Scientist: The target is the Knr4/Smi1-like domain-containing protein from Leptospira: MKNGELIKLTLETLKKRLNKNSELVCQNANGSFSTGKCVFNQPIQYEEIIRFQTKLKYELPIDYINFLMINNGCTLFEDSNFGGEILFYRLEEIESNTYEDNAEGFLKIGTIYQENIIINLKLYKKGEPNYLMVKDQHDHFLEAIKLESNFEIWFDRFIICQGEKFWNWKYQTAENYYKE

The starting nanobody, numbered sequentially along its chain, is: QVQLVESGGGLVQAGDSLRLSCAASGRTSKYVQDGWFRQALGKEREFVAVIHWAGDGTYYTDSVKGRFTISRDNAKNTVYLQMNSLKPEDTAVYYCARIVFDDDDDDDDPEPTIYWGQGTQVTVSS

Predicted structure:
Amino acid sequence: MKNGELIKLTLETLKKRLNKNSELVCQNANGSFSTGKCVFNQPIQYEEIIRFQTKLKYELPIDYINFLMINNGCTLFEDSNFGGEILFYRLEEIESNTYEDNAEGFLKIGTIYQENIIINLKLYKKGEPNYLMVKDQHDHFLEAIKLESNFEIWFDRFIICQGEKFWNWKYQTAENYYKE
Amino acid sequence: QVQLVESGGGLVQAGDSLRLSCAASGRTSKYVQDGWFRQALGKEREFVAVIHWAGDGTYYTDSVKGRFTISRDNAKNTVYLQMNSLKPEDTAVYYCARIVFDDDDDDDDPEPTIYWGQGTQVTVSS
């Protein structure tokens, strides 16, 4: 499988799962289910990616470009009863949603409740395939932690997990689970 | 500095094929995006196709998908646009462009520069 092809398959399959209201049934943690709504923006035109990369002075990853070319951001798994915010920004909205100092070389591409999903463009520029990071919304970019993934592999797992923060599951041991 | 020289334009009939070439010279960088743009008389310059040096991604404007193919020869530092099934609406001046992303880790001022060729005319008669 070529880099940038998985995101096409993931998005196509997810969209086929949605009903006419853009919803699907999700199994929640702790033994319940809900209806999650997924809404996808229109595709970006490649000219806008050219303008963004020129202004940014960094090349965007091919798998993330392919995501934008299919849909320029989206909201995922929104539960009308319990709320939630799983939002991947339109490319043109990234700047206005970046409040942190020292943002050069980092792209905040989305927010999952109180966390931000980050592309480390400096790692990508050096040929590092594991360029994706996560941080608390109140942290500086340099405090972000590595997800040990690129965008499309992480996104596929995120969809399989129905929007659960699977990267935190290693800390949810049996010993820890019942303390809360 | 990068110099871009296009060739391969001309006058053809609808349904014909042409292959444009863009030879690049001057500074070489391993992080480039090479592309073709076109400008029809009285219109703004529009995107046609791009090829990413890293990762070999290719992207096309909708009106040329399936008819045009962008490719490169790294040894010759040359980018090609194979144009098949040409239509009168493909008539334009075609410009080669290169976006150079510096990979100099010592340079605190990396500037992506868009270099343009002088253009080559493609005319498709019905």

Colleague: All structures and binding changes here are computed predictions, unconfirmed by measurement.

Scientist: The first trial changes binder glycine 55 to glutamate in CDR2 and aspartate 102 to serine in CDR3. Is complex formation favoured or disfavoured?

Colleague: Favoured, by prediction, so this becomes the template. Gly55 only grazes the target's Lys2 and Ile62, whereas glutamate reaches its Asn3 and forms a hydrogen bond. Ser102 keeps the aspartate's backbone hydrogen bond to target Lys125. Neither mutation can be credited alone.

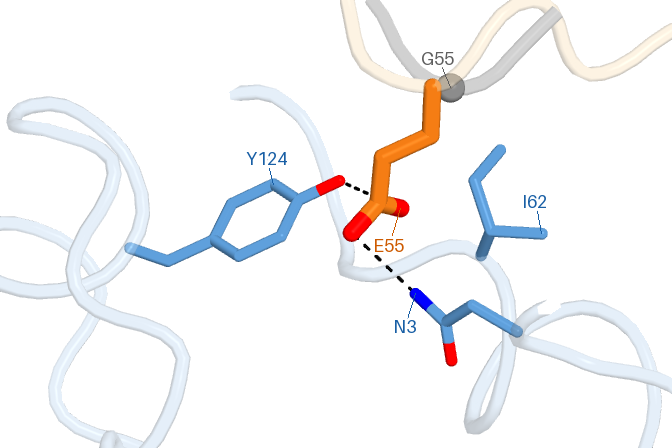
Glycine 55 to glutamate near target Asn3, Ile62 and Tyr124, with the old side chain gray, the new one orange and target residues blue. The close-ups each come from a single predicted structure, whose polar contacts are dashed; the description keeps to bonds found in a majority of the models.

Scientist: Predict the outcome of alanine 54 to arginine, in CDR2.

Colleague: Complex formation is predicted to be favoured, and the template takes it. Alanine hardly reaches the target. Arginine lies against its helical Tyr124 and Lys125 and hydrogen bonds to their backbone, so length and a donor-rich tip probably both help.

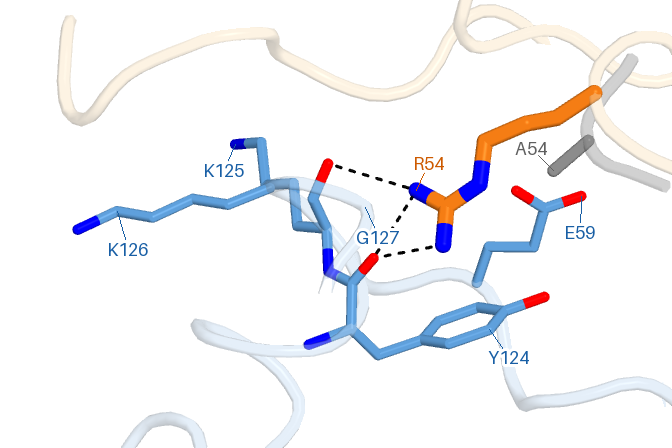
Alanine 54 to arginine beside target Tyr124 and Lys125.

Scientist: What happens to binding with histidine 52 to leucine, also in CDR2?

Colleague: It likely goes up, and the mutation is kept. Histidine hydrogen bonds to target Tyr46 and rests on Ile62; leucine only brushes them. Elsewhere, binder Asp62 gains a hydrogen bond to target Gln45. The local contacts don't explain the gain, though a nonpolar residue may suit these hydrophobic neighbours.

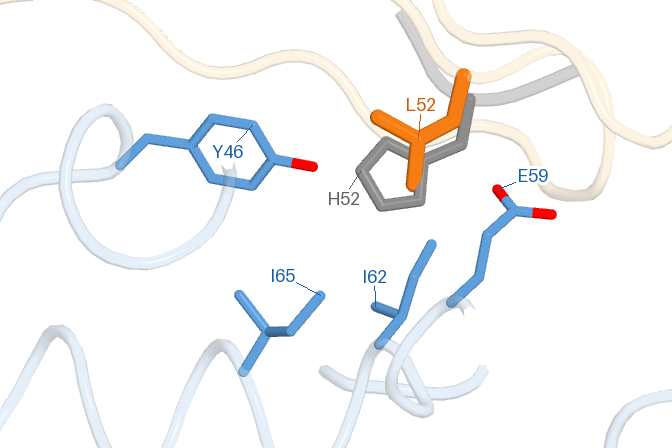
Histidine 52 to leucine near target Tyr46 and Ile62.

Scientist: What does glutamine 33 to asparagine, in CDR1, do to affinity?

Colleague: It is predicted to reduce it, so glutamine stays. Gln33 hydrogen bonds to target Tyr46 and Glu59, while the shorter amide keeps only Glu59, suggesting that reach matters. Binder Glu55 also loses its hold on target Ile62 and Tyr124.

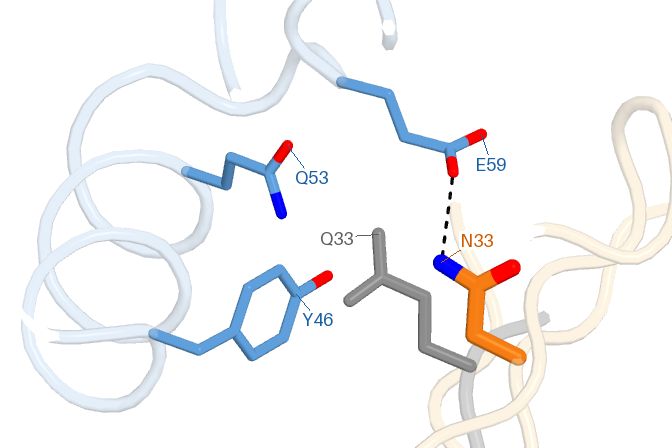
Glutamine 33 to asparagine among target Tyr46, Gln53 and Glu59.

Scientist: Would valine 32 to threonine, next door, be preferred over the template?

Colleague: No; neither is predicted to bind better, and valine stays. Neither side chain makes steady contact with the target, so the added hydroxyl has no evident partner there.

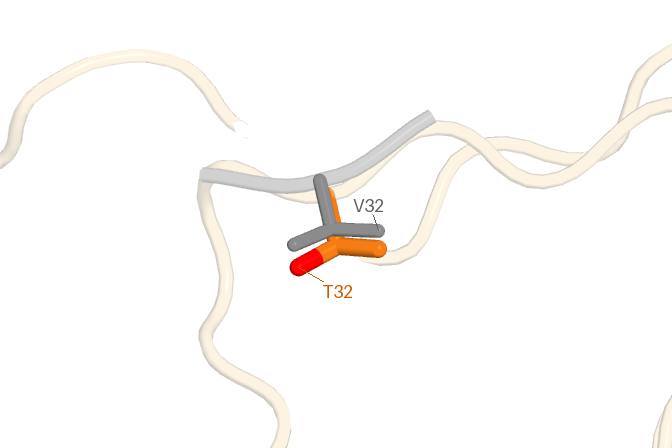
Valine 32 to threonine, with no target residue close enough to draw.

Scientist: Tell me what arginine 54 to lysine with tyrosine 59 to histidine, both in CDR2, does to affinity.

Colleague: It lowers predicted affinity sharply, and both are dropped. Lysine touches target Tyr124 and Gly127 but lacks arginine's backbone hydrogen bonds. Histidine keeps tyrosine's contacts with target Asn66 and Met69 but loses Tyr46 and Ile65. This trial can't apportion the damage.

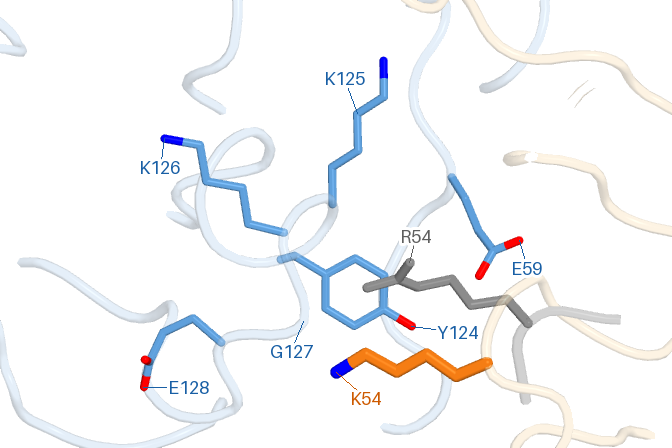
Arginine 54 to lysine near target Tyr124, Lys125 and Gly127.

Scientist: Is complex formation favoured or disfavoured by tyrosine 59 to threonine?

Colleague: Neither, by prediction, so tyrosine remains. Threonine gives up target Ile65 and Met69 but still touches Tyr46 and hydrogen bonds to Asn66. Binder framework residue Phe47 picks up Met69, which may compensate. The ring appears dispensable.

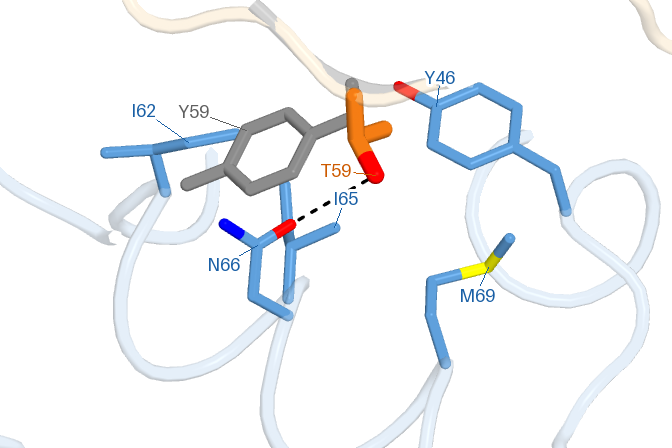
Tyrosine 59 to threonine near target Tyr46, Ile65, Asn66 and Met69, with the old binder laid onto the new pose.

Scientist: Predict the outcome of isoleucine 99 to proline, in CDR3.

Colleague: Complex formation is predicted to be strongly disfavoured, so isoleucine stays. Proline actually makes fuller contact with target Ile50, but hydrogen bonds vanish from binder Ser102 to target Lys125 and binder Asp62 to target Gln45. Proline's constrained backbone may distort the base of the loop.

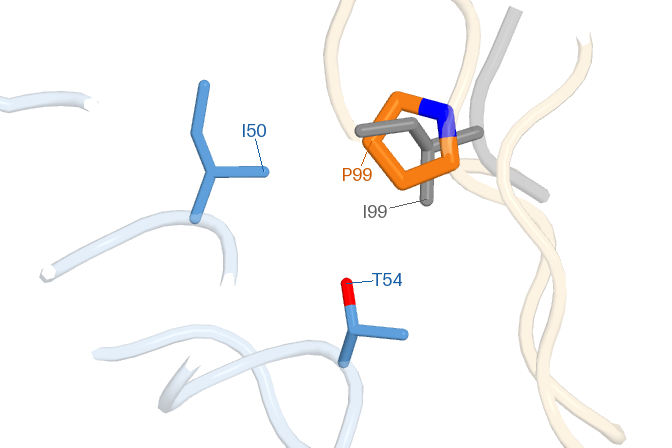
Isoleucine 99 to proline near target Ile50 and Thr54.

Scientist: What happens to binding with leucine 52 to phenylalanine plus aspartate 56 to leucine, in CDR2?

Colleague: It likely falls a long way, and neither is kept. Phenylalanine presses against target Tyr46, Glu59, Ile62 and Ile65, where leucine makes only glancing contact. Position 56 goes from skimming target Ile62 to no steady contact. Crowding by the ring or an exposed leucine could be responsible; more contact alone doesn't ensure a better prediction.

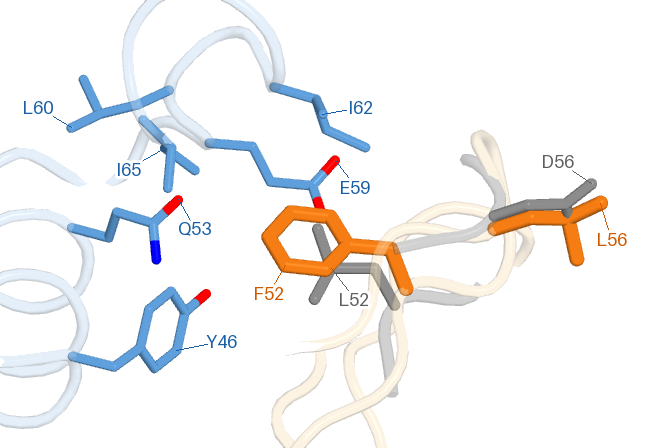
Leucine 52 to phenylalanine and aspartate 56 to leucine, with target Tyr46, Glu59, Ile62 and Ile65.

Scientist: What does proline 112 to valine, in CDR3, do to affinity?

Colleague: It is predicted to raise it, and valine joins the template. Both residues sit against target Thr54 and Lys57, so the gain may be indirect. Binder Ile99 now settles on target Ile50, binder Pro110 on target Tyr58, and binder Tyr59 on target Ile62. Perhaps a freer backbone lets CDR3 seat better.

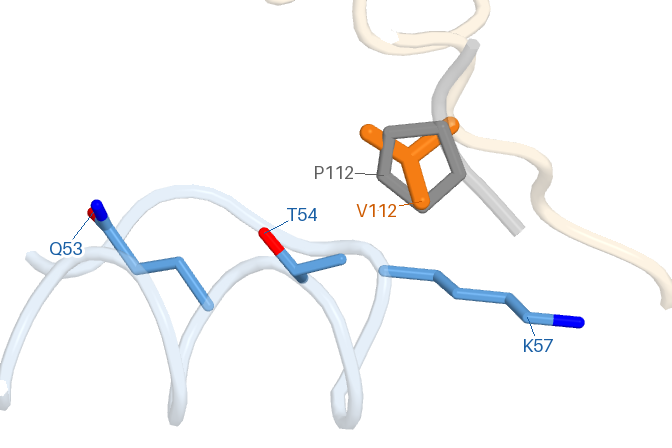
Proline 112 to valine beside target Thr54 and Lys57.

Scientist: Would phenylalanine 101 to methionine, in CDR3, be preferred over the template?

Colleague: No, the template is predicted to bind far better and stays. The ring nestles among target Gln53, Lys57, Tyr58 and Glu59, where a helix gives way to a loop. Methionine loses Lys57, and binder Gln33 loses a hydrogen bond to target Gln53. A flexible chain seems a poor substitute for a broad, flat ring.

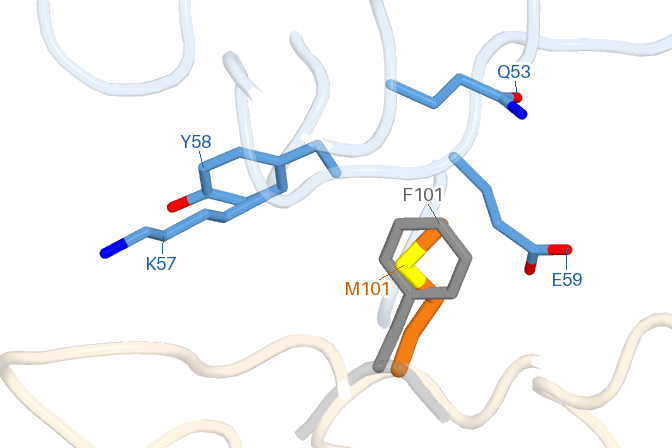
Phenylalanine 101 to methionine among target Gln53, Lys57, Tyr58 and Glu59.

Scientist: Tell me what leucine 52 to isoleucine does to affinity.

Colleague: It leaves predicted affinity about the same, so leucine stays. Leucine grazes target Tyr46; isoleucine leans on target Ile62 instead, while binder Tyr59 loses that contact. The exchange looks even.

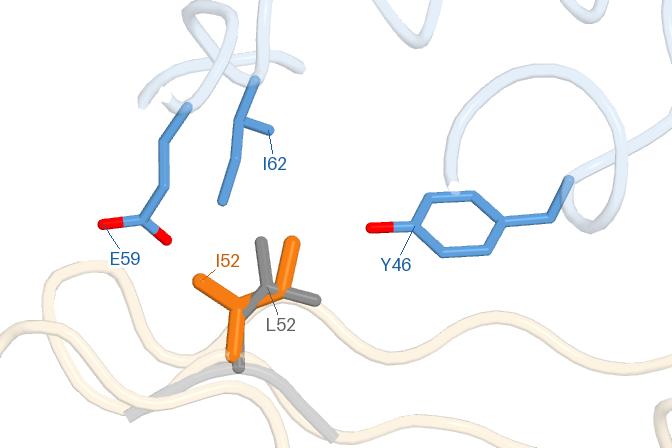
Leucine 52 to isoleucine near target Tyr46 and Ile62.

Scientist: Is complex formation favoured or disfavoured by glutamate 55 to aspartate?

Colleague: Neither, by prediction, and glutamate remains. The shorter acid loses the hydrogen bond to target Asn3 but keeps the template's bond to Tyr124 and contact with Ile62. Binder Arg54 gains a salt bridge with target Glu59, possibly offsetting the loss.

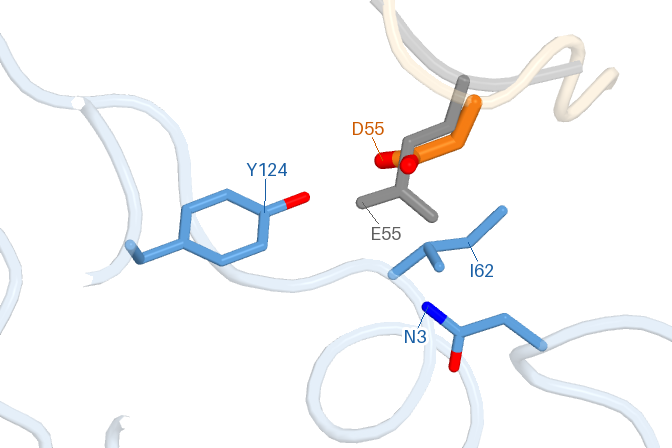
Glutamate 55 to aspartate near target Asn3, Ile62 and Tyr124.

Scientist: Predict the outcome of phenylalanine 101 to glycine with aspartate 105 to glycine, both in CDR3.

Colleague: Complex formation is predicted to be strongly disfavoured, and both are discarded. The variant has no reliable modelled placement, so its contacts can't be read. Asp105 has no steady target partner in the template, making the missing ring the likelier cause, though two glycines could also slacken the loop.

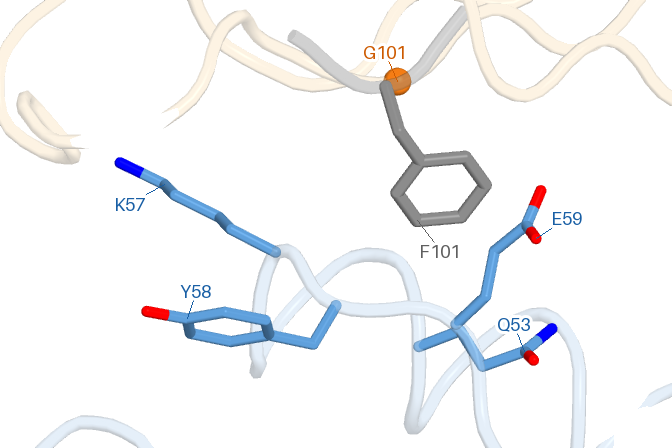
Phenylalanine 101 to glycine, with target Gln53, Lys57, Tyr58 and Glu59.

Scientist: What happens to binding with aspartate 106 to serine, in CDR3's acidic stretch?

Colleague: It likely stays put, and the template is unchanged. Neither residue engages the target steadily, so this charge seems to contribute little.

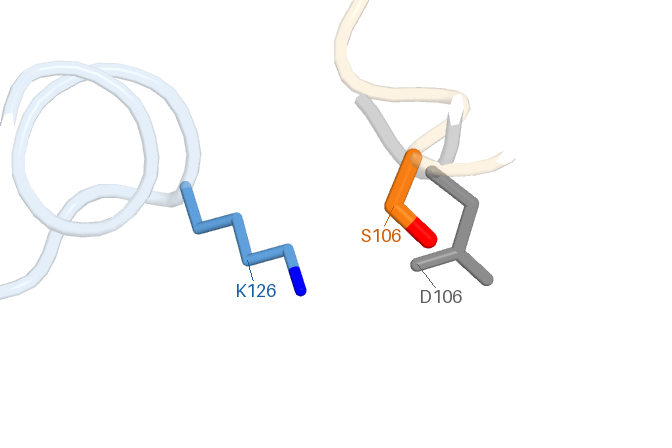
Aspartate 106 to serine near target Lys126.

Scientist: What does tyrosine 59 to histidine do to affinity on its own?

Colleague: It is predicted to reduce it greatly, so tyrosine stays. Histidine still touches target Tyr46 and Ile65 but loses Ile62, Met69 and the Asn66 hydrogen bond. Smaller size can't be the whole reason, since threonine is tolerated. A hydroxyl may suit this site better than an imidazole, although histidine does reach Asn66 when paired with Lys54. That pair's decline could owe much to the histidine.

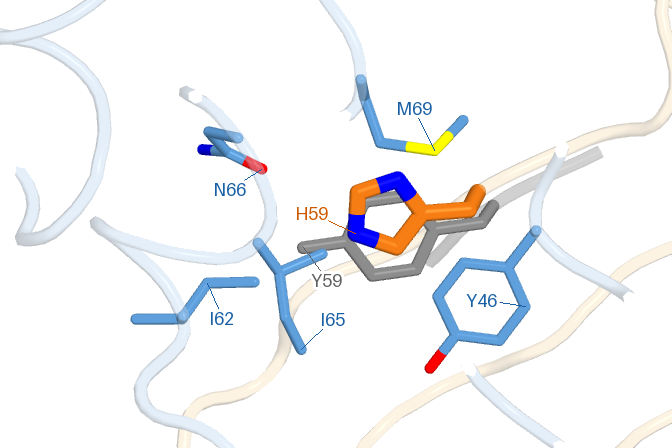
Tyrosine 59 to histidine among target Tyr46, Ile62, Ile65, Asn66 and Met69.

Scientist: Would phenylalanine 101 to leucine be preferred over the template?

Colleague: No, the template is expected to bind far better and is retained. Leucine keeps only target Glu59, letting go of Gln53, Lys57 and Tyr58. Hydrogen bonds from binder Gln33 to target Gln53 and binder Glu55 to target Tyr124 go too. As with methionine, hydrophobicity without the ring appears insufficient.

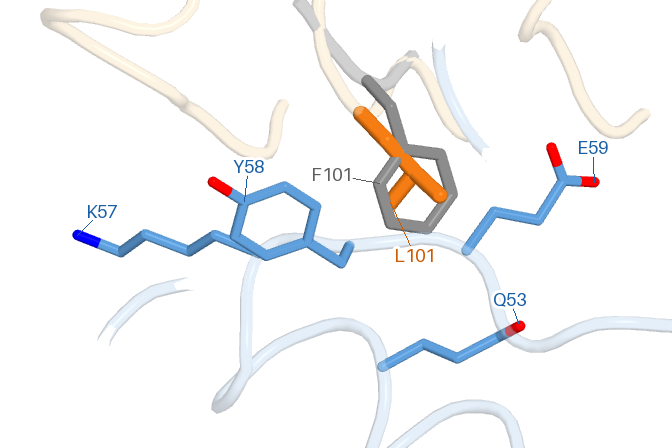
Phenylalanine 101 to leucine among target Gln53, Lys57, Tyr58 and Glu59.

Scientist: Tell me what aspartate 106 to glutamate does to affinity.

Colleague: It leaves predicted affinity essentially unchanged, so aspartate stays. The longer acid still finds no steady target partner, matching the indifference to serine.

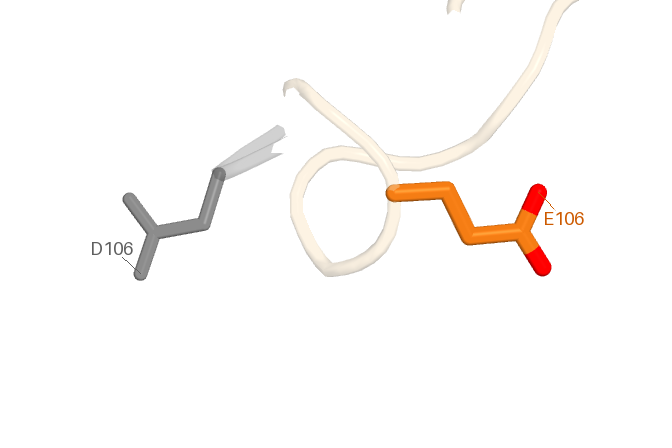
Aspartate 106 to glutamate, with the old binder laid onto the new pose and no target residue close enough to draw.

Scientist: Which design is best overall?

Colleague: The template carrying Leu52, Arg54, Glu55, Ser102 and Val112. It is predicted to bind far better than the start, with a confidently modelled interface: QVQLVESGGGLVQAGDSLRLSCAASGRTSKYVQDGWFRQALGKEREFVAVILWREDGTYYTDSVKGRFTISRDNAKNTVYLQMNSLKPEDTAVYYCARIVFSDDDDDDDPEVTIYWGQGTQVTVSS

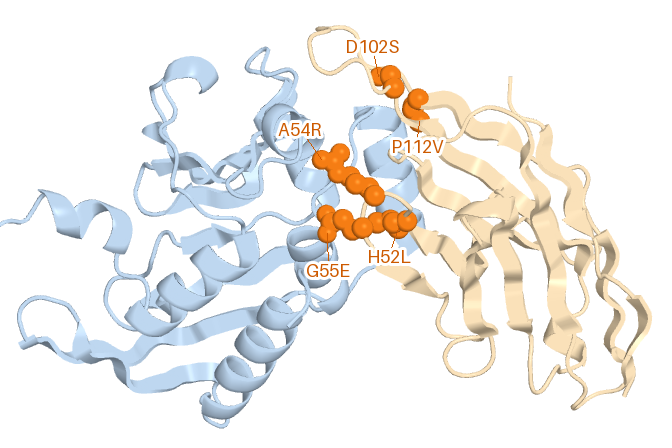
The final complex, with the target pale blue, the binder pale orange and side chains that differ from the start as orange spheres.

Scientist: What does this target want from a binder?

Colleague: The predictions favour an aromatic ring at binder 101 against the target's Gln53 and Lys57 to Glu59, arginine at 54 for the backbone of target Tyr124 and Lys125, and glutamine at 33 to reach target Tyr46, Gln53 and Glu59. Position 59 takes tyrosine or threonine beside target Tyr46 and Asn66, 52 takes leucine or isoleucine, and 55 takes either acid. Valine beats proline at 112. Binder Phe47, Val50 and Ile99 cover the target's helical face around Tyr46 and Ile50, while 32 and 106 tolerate the changes tried.

The predictions disfavour losing the ring at 101, histidine at 52 or 59, a shorter amide at 33, proline at 99, and phenylalanine at 52 combined with leucine at 56.